Side-chain replacements in a minibinder against NADH dehydrogenase assembly factor 3

The surface covered by the binder consists of a helix with exposed nonpolar side chains, neighbouring strands, and loops bearing arginine, aspartate and proline. It belongs to NADH dehydrogenase [ubiquinone] 1 alpha subcomplex assembly factor 3 from Hyphomicrobiales, and the 81-residue minibinder meets it with strands and loops of its own.

The target sequence is: MAERPSTPFLPRQVPVGGYSERFFHFAGMSHDGSLLALPSGMSAWPVESFSALTTSDLAPVIAEARAFDLLILGTGRDPAHLPERMKVALRNAGIRFELMPTPAAASTYNILLGEGRPVAAALIAF

The starting binder sequence is: RDYDFADPSGKVLRYELDGQPAYAFVQFSDDGRRAYVTILFPRQLAIVHFDIDVSDLTEDELDSLVEGLVEDRWNRILRAR

Structure prediction before any mutation:
């Protein structure tokens, strides 16, 4: 079996309290680099940039597809498009997804989490 | 600094429409010519995106444009109910 996603920083989702150049701040911590906020918890996402994203990088998100209603994908500083094969992978997993710049993605995640909605976020640091 | 760290010109606009919250997250391109606007209606789980040429707009004109986009989308949501 391929390596599972890394051990989460926290075993539950929390709001992202802030983000600064490549750092995400949450629960009194600062994380350097991209971030996964999945129903199973907050964990590092080892993706350097949106352009470096591969379909296999979506595996941790797809593994939890049944636990959330919406994936919020933060694309970094600028809007970006997913290659068709990645859209197909998400669609085949039954995942509704929305792409937006990372700051908007973090804010959207926080608001929806606060509304009690089952949400996942995958946030590219920039 | 943790507040509005997307860039110096990024911003959040907040609205109340018939007692319901709505948000617009505005992010500017590096050259300042484009505004990337994400509008969120959290109670409706409705999200829409706009990529706007703002080269010839003042800040007040952009705010008015975004408000119009929010109101237009809200009206579309109401018609779908």
């Amino acid at each position: 079996m391929a390596e599972r996603p890394s051990t989460p920083f926290l075993p539950r989702q929390v709001p992202v309290g802030g983000y600064s150049e490549r750092f995400f701040h949450f629960a009194g911590m600062s994380h350097d680099g991209s971030l996964l906020a999945l129903p199973s918890g907050m964990s590092a996402w080892p993706v350097e940039s949106f352009s470096a994203l591969t379909t296999s990088d979506l595996a941790p998100v797809i593994a939890e597809a049944r636990a959330f209603d919406l994936l919020i994908l933060g694309t970094g500083r600028d809007p970006a498009h997913l290659p068709e094969r990645m859209k197909v992978a998400l669609r085949n997993a039954g995942i509704r997804f929305e792409l937006m710049p990372t700051p908007a993605a973090a804010s959207t995640y926080n608001i929806l989490l606060g509304e009690g909605r089952p949400v996942a976020a995958a946030l590219i640091a920039f | 600094r943790d507040y509005d760290f997307a860039d110096p010109s990024g911003k959040v606009l907040r609205y109340e429409l018939d007692g319901q919250p709505a948000y617009a997250f505005v992010q500017f391109s590096d050259d300042g010519r484009r505004a990337y606007v994400t509008i969120l209606f959290p109670r409706q789980l409705a999200i829409v995106h706009f990529d706007i040429d703002v080269s010839d707009l003042t800040e007040d004109e952009l705010d008015s444009l975004v408000e119009g986009l929010v109101e237009d989308r809200w009206n579309r949501i109401l018609r779908a109910r």

All structures and binding outcomes here are predictions drawn from modelled interfaces, not measurements. Each trial makes one replacement in the template, meaning the best design so far, and only a predicted improvement is carried forward.

The first trial, R1S, replaces the binder's Arg1, a loop residue with no lasting target contact. For the binder carrying R1S, predicted association is on par with the template. Ser1 only grazes target Tyr19 and Ser20, and binder Tyr3 gains contact with target Phe126. The terminal side chain probably contributes little.

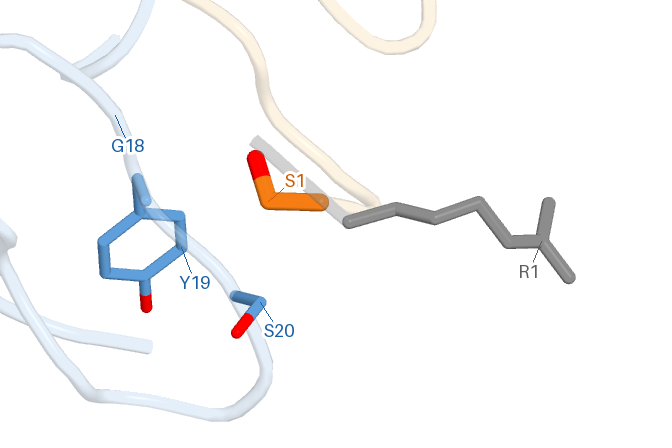
R1S beside target Gly18, Tyr19 and Ser20, with the old side chain gray, the new one orange and target residues blue. These views use one predicted model apiece and draw its polar contacts as dashes; the text goes by what most predictions agree on, which may be fewer bonds.

D2N alters the binder's first strand, where Asp2 brushes target Gly18, Tyr19 and His25. The modelled interaction is undisturbed by the replacement. Asn2 rests against target Ser20 and binder Tyr3 forms a backbone hydrogen bond with target Tyr19, but binder Gln27 leaves target Pro101. Gains and losses may offset each other.

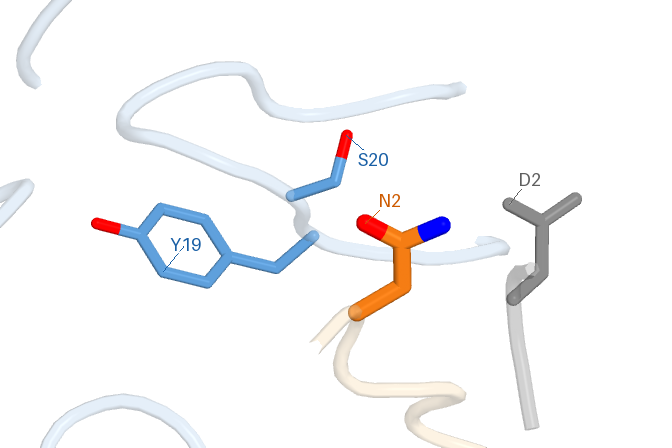
D2N with target Tyr19 and Ser20, the old binder superimposed on the new pose.

In the binder's fifth strand, H49R replaces a histidine that hydrogen-bonds to target Glu98 and lies against Met100. In silico, the variant's affinity matches the template's. Arg49 forms a salt bridge with target Glu98, bonds to the Leu99 backbone and contacts Leu99 and Met100. The cost of ordering and desolvating a long charged side chain may cancel these additions.

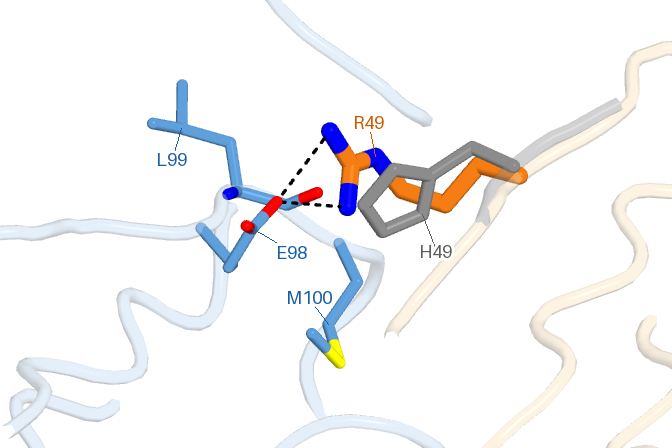
H49R with target Glu98, Leu99 and Met100.

L40I concerns the binder's fourth strand, where Leu40 sits against Thr108 and Ile111 of the target helix. With this replacement, predicted association is level with the template. Ile40 also reaches target Leu112, but several contacts lapse elsewhere, including that of binder Phe25 with target Ile111. Moving the branch point seems merely to redistribute the packing.

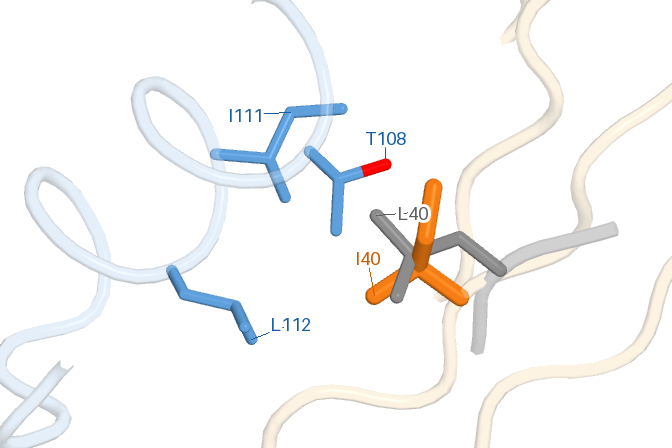
L40I with target Thr108, Ile111 and Leu112.

L40M exchanges the same helix-facing leucine for an unbranched side chain. Owing to this replacement, the modelled interaction is undermined. Met40 still touches target Thr108 and Ile111, so the contacts do not explain the decline. Flexible methionine may cost more to hold in place than leucine or isoleucine.

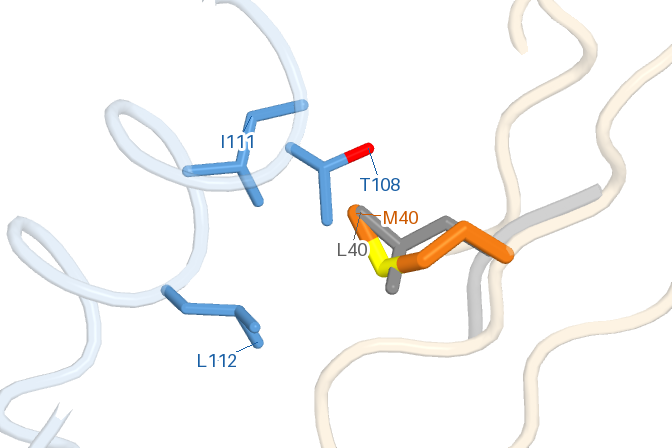
L40M with target Thr108, Ile111 and Leu112.

S29Q lengthens a binder loop residue that just reaches target Asp78. The variant's computed affinity is on par with the template's. Gln29 hydrogen-bonds to the backbone of target Arg77, while binder Tyr36 loses its packing against target Asp78. The new bond may offer little over one made with water.

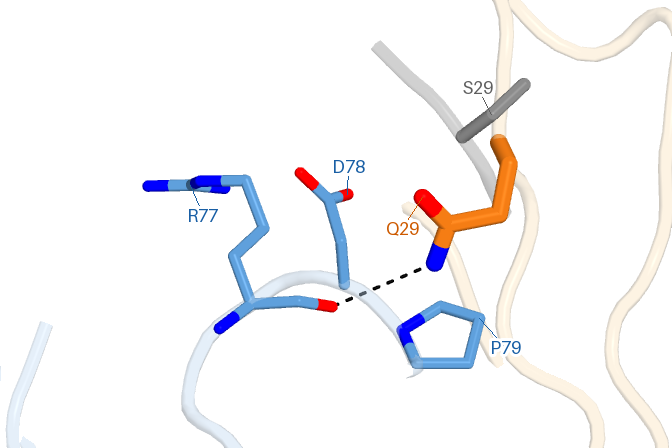
S29Q with target Arg77, Asp78 and Pro79.

F5Y adds a hydroxyl to binder Phe5, a loop residue resting on target Tyr19. For this binder, association is predicted to be about as favorable as for the template. Tyr5 holds no consistent target contact, which suggests that the original ring contact matters little in this template.

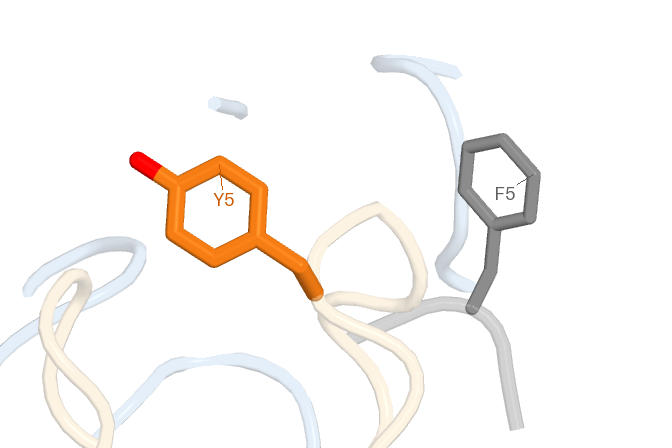
F5Y, the old binder superimposed on the new pose, with no target residue near enough to draw.

L45M falls in the binder's fifth strand, where Leu45 contacts target Leu112 and Arg117 and bonds through its backbone to Arg96. The replacement leaves the predicted interaction undisturbed. Met45 keeps these partners and adds target Leu70, while binder Pro42 loses contact with target Glu115. The site apparently accepts either nonpolar chain.

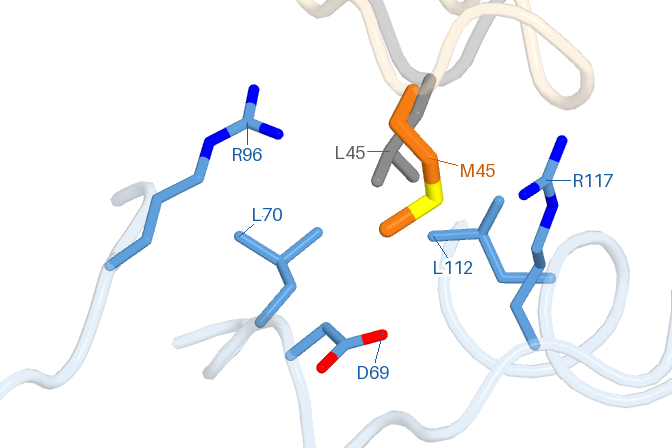
L45M with target Asp69, Leu70, Arg96, Leu112 and Arg117.

P42H replaces a binder loop proline that lies against target Ile111 and Glu115 and makes a backbone hydrogen bond to Arg117. In silico, affinity declines relative to the template. His42 retains those contacts and adds a hydrogen bond to target Glu115, but binder Arg43 loses its salt bridge to that glutamate. Losing this ion pair, or proline's restraint on the loop, may outweigh the new bond.

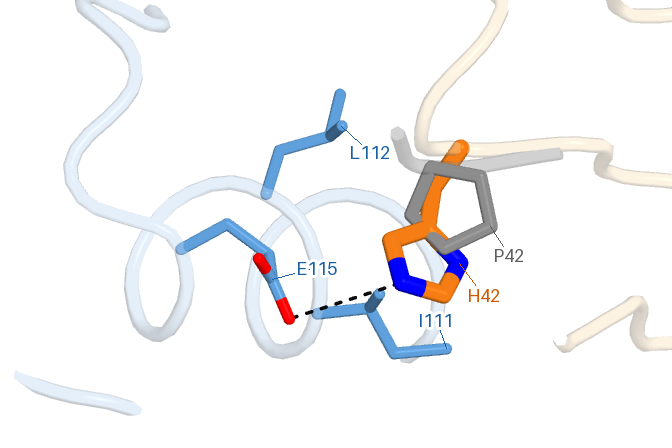
P42H with target Ile111, Leu112 and Glu115.

L40F puts an aromatic ring where binder Leu40 meets target Thr108 and Ile111. Predicted association is disfavored relative to the template. Phe40 also reaches target Leu112, and the binder's first strand gains contacts, but binder Gln27 and Pro42 part from target Pro101 and Glu115, respectively. The ring may be too bulky to let the binder settle as before.

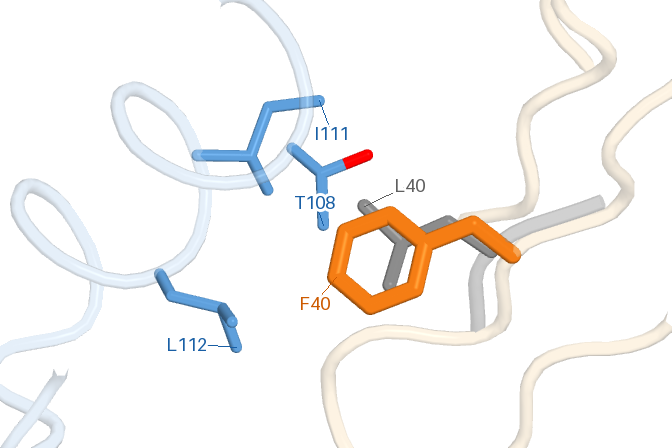
L40F with target Thr108, Ile111 and Leu112.

F5V trades the binder ring that rests on target Tyr19 for a small branched side chain. The modelled interaction is neither reinforced nor undermined. Val5 contacts target Gly18, Tyr19 and Ala106 and bonds through its backbone to Ser107, while binder Tyr3 engages target Asn110 and Gly114. Taken with F5Y, this suggests that the amino-terminal segment has several arrangements of similar merit.

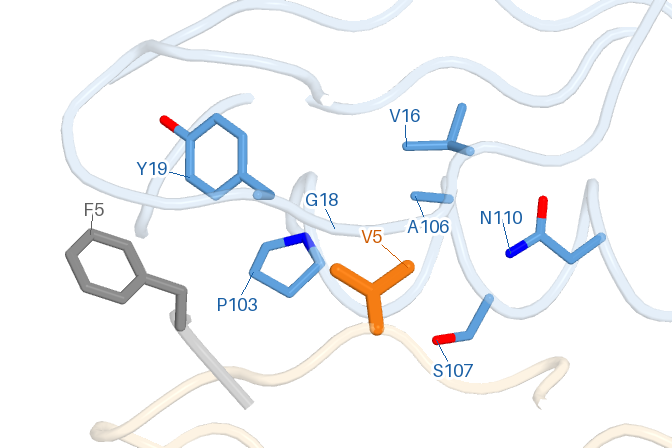
F5V with target Val16, Gly18, Tyr19, Pro103, Ala106, Ser107 and Asn110, the old binder superimposed on the new pose.

P42W places tryptophan at the binder proline that adjoins target Ile111, Glu115 and Arg117. Computed affinity falls far below the template's. The variant cannot be placed reliably on the target, so its contacts are unknown. As with histidine, the loop may need proline's rigidity, and the larger indole may also lack room.

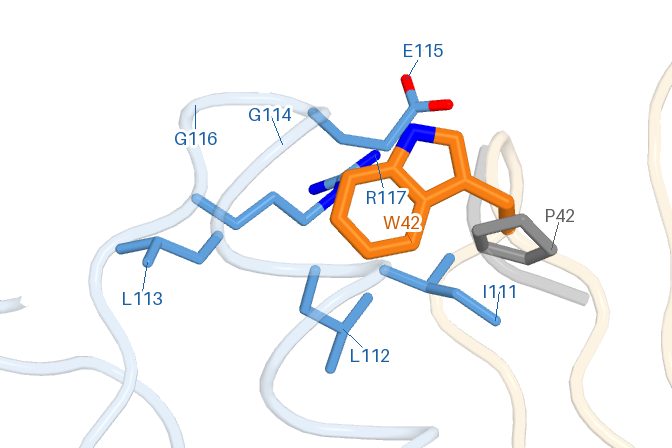
P42W, the variant superimposed on the earlier design's pose, with target residues Ile111 through Arg117.

H49N substitutes a small amide for the binder histidine that contacts target Glu98 and Met100. For the binder carrying H49N, predicted association is favored over the template, and this variant becomes the new template. Asn49 gives up both contacts and bonds to the backbone of target Leu99. Binder Leu40 and Ile47 gain target Leu112 and Met100, respectively, while binder Gln27 and Leu45 lose target Pro101 and Arg117. The Leu99 bond alone cannot explain the gain, since arginine and sometimes histidine also make it without benefit. A shorter side chain may let the strand seat more closely.

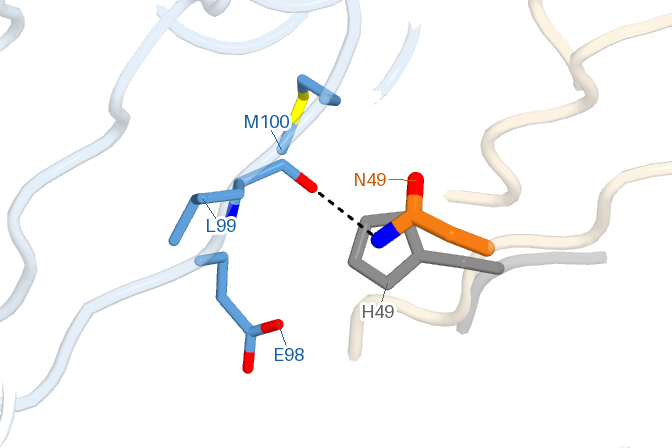
H49N with target Glu98, Leu99 and Met100.

Q27W changes the binder's third strand, where Gln27 now touches only target Pro103. Due to Q27W, the modelled interaction is reinforced, and the replacement joins H49N in the template. Trp27 lies against target Pro101, Pro103 and Phe126 and hydrogen-bonds to the Arg77 backbone. Indole probably suits this site because its broad face covers nonpolar rings while its NH can donate to a carbonyl.

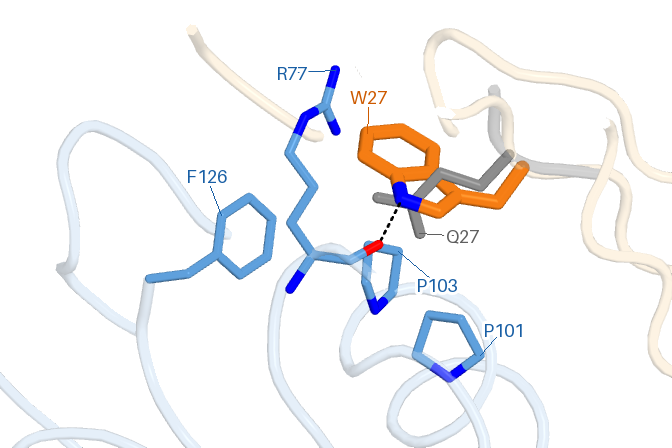
Q27W with target Arg77, Pro101, Pro103 and Phe126.

In the binder's fourth strand, Y36W replaces a tyrosine that hydrogen-bonds to target Asp78 and contacts Asp78, Pro79 and Pro101. In silico, affinity declines relative to the template, so tyrosine stays. Trp36 keeps both prolines and reaches target Met100 but loses Asp78, and binder Asn49 loses its bond to target Leu99. The added nonpolar surface apparently does not repay the lost polar contacts.

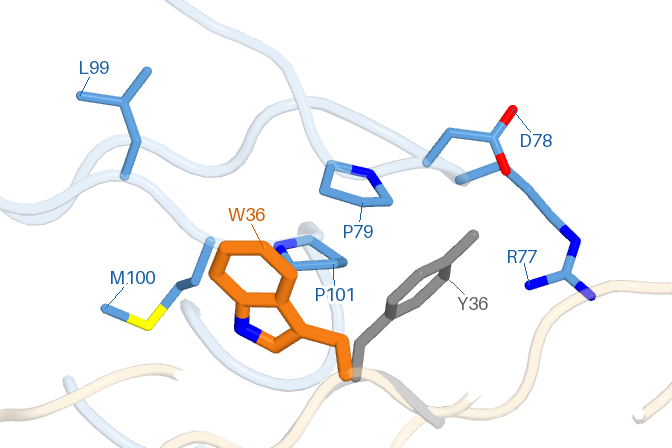
Y36W with target Arg77, Asp78, Pro79, Leu99, Met100 and Pro101.

F28L replaces a phenylalanine in the binder's third strand that skims target Arg77. Predicted association is on par with the template, which is retained. Leu28 makes equally slight contact, so this position probably lies at the margin of the interface.

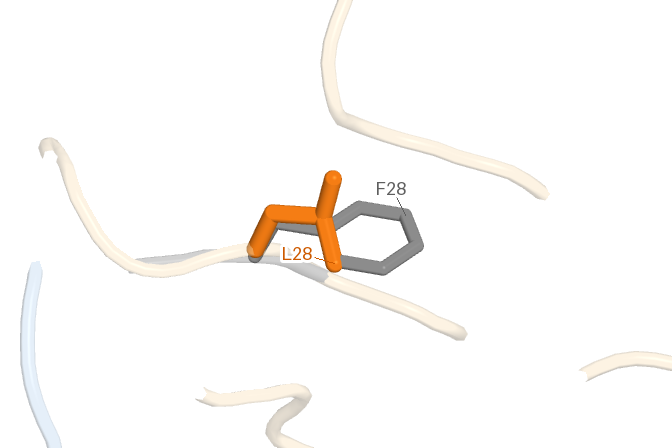
F28L, with no target residue near enough to draw.

The best design overall carries H49N and Q27W. Its interface is modelled with confidence, and its predicted binding is far better than that of the starting design.

Its sequence is: RDYDFADPSGKVLRYELDGQPAYAFVWFSDDGRRAYVTILFPRQLAIVNFDIDVSDLTEDELDSLVEGLVEDRWNRILRAR

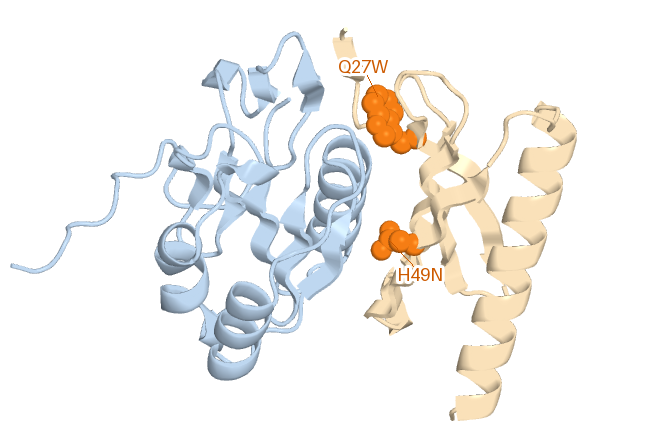
The final complex, with the target pale blue, the binder pale orange, and binder side chains Trp27 and Asn49 as orange spheres.

The predictions favor a binder with tryptophan at position 27, covering target Pro101, Pro103 and Phe126, and a short polar asparagine at 49, beside the target's Leu99 backbone. They prefer tyrosine to tryptophan at 36, where it bonds to target Asp78. Against the target helix they favor leucine or isoleucine at 40 and proline at 42, with binder Arg43 paired to target Glu115, while position 45 accepts leucine or methionine. Binder Tyr23, Phe25, Asp30, Thr38 and Ile47 also line the interface, but their preferences are untested.

The replacements to avoid, on these predictions, are methionine or phenylalanine at 40, tryptophan at 36, and histidine or especially tryptophan at 42. Those tried at binder positions 1, 2, 5, 28 and 29 make little predicted difference. Added contacts alone are a poor guide to modelled affinity on this surface, since they often come with losses elsewhere.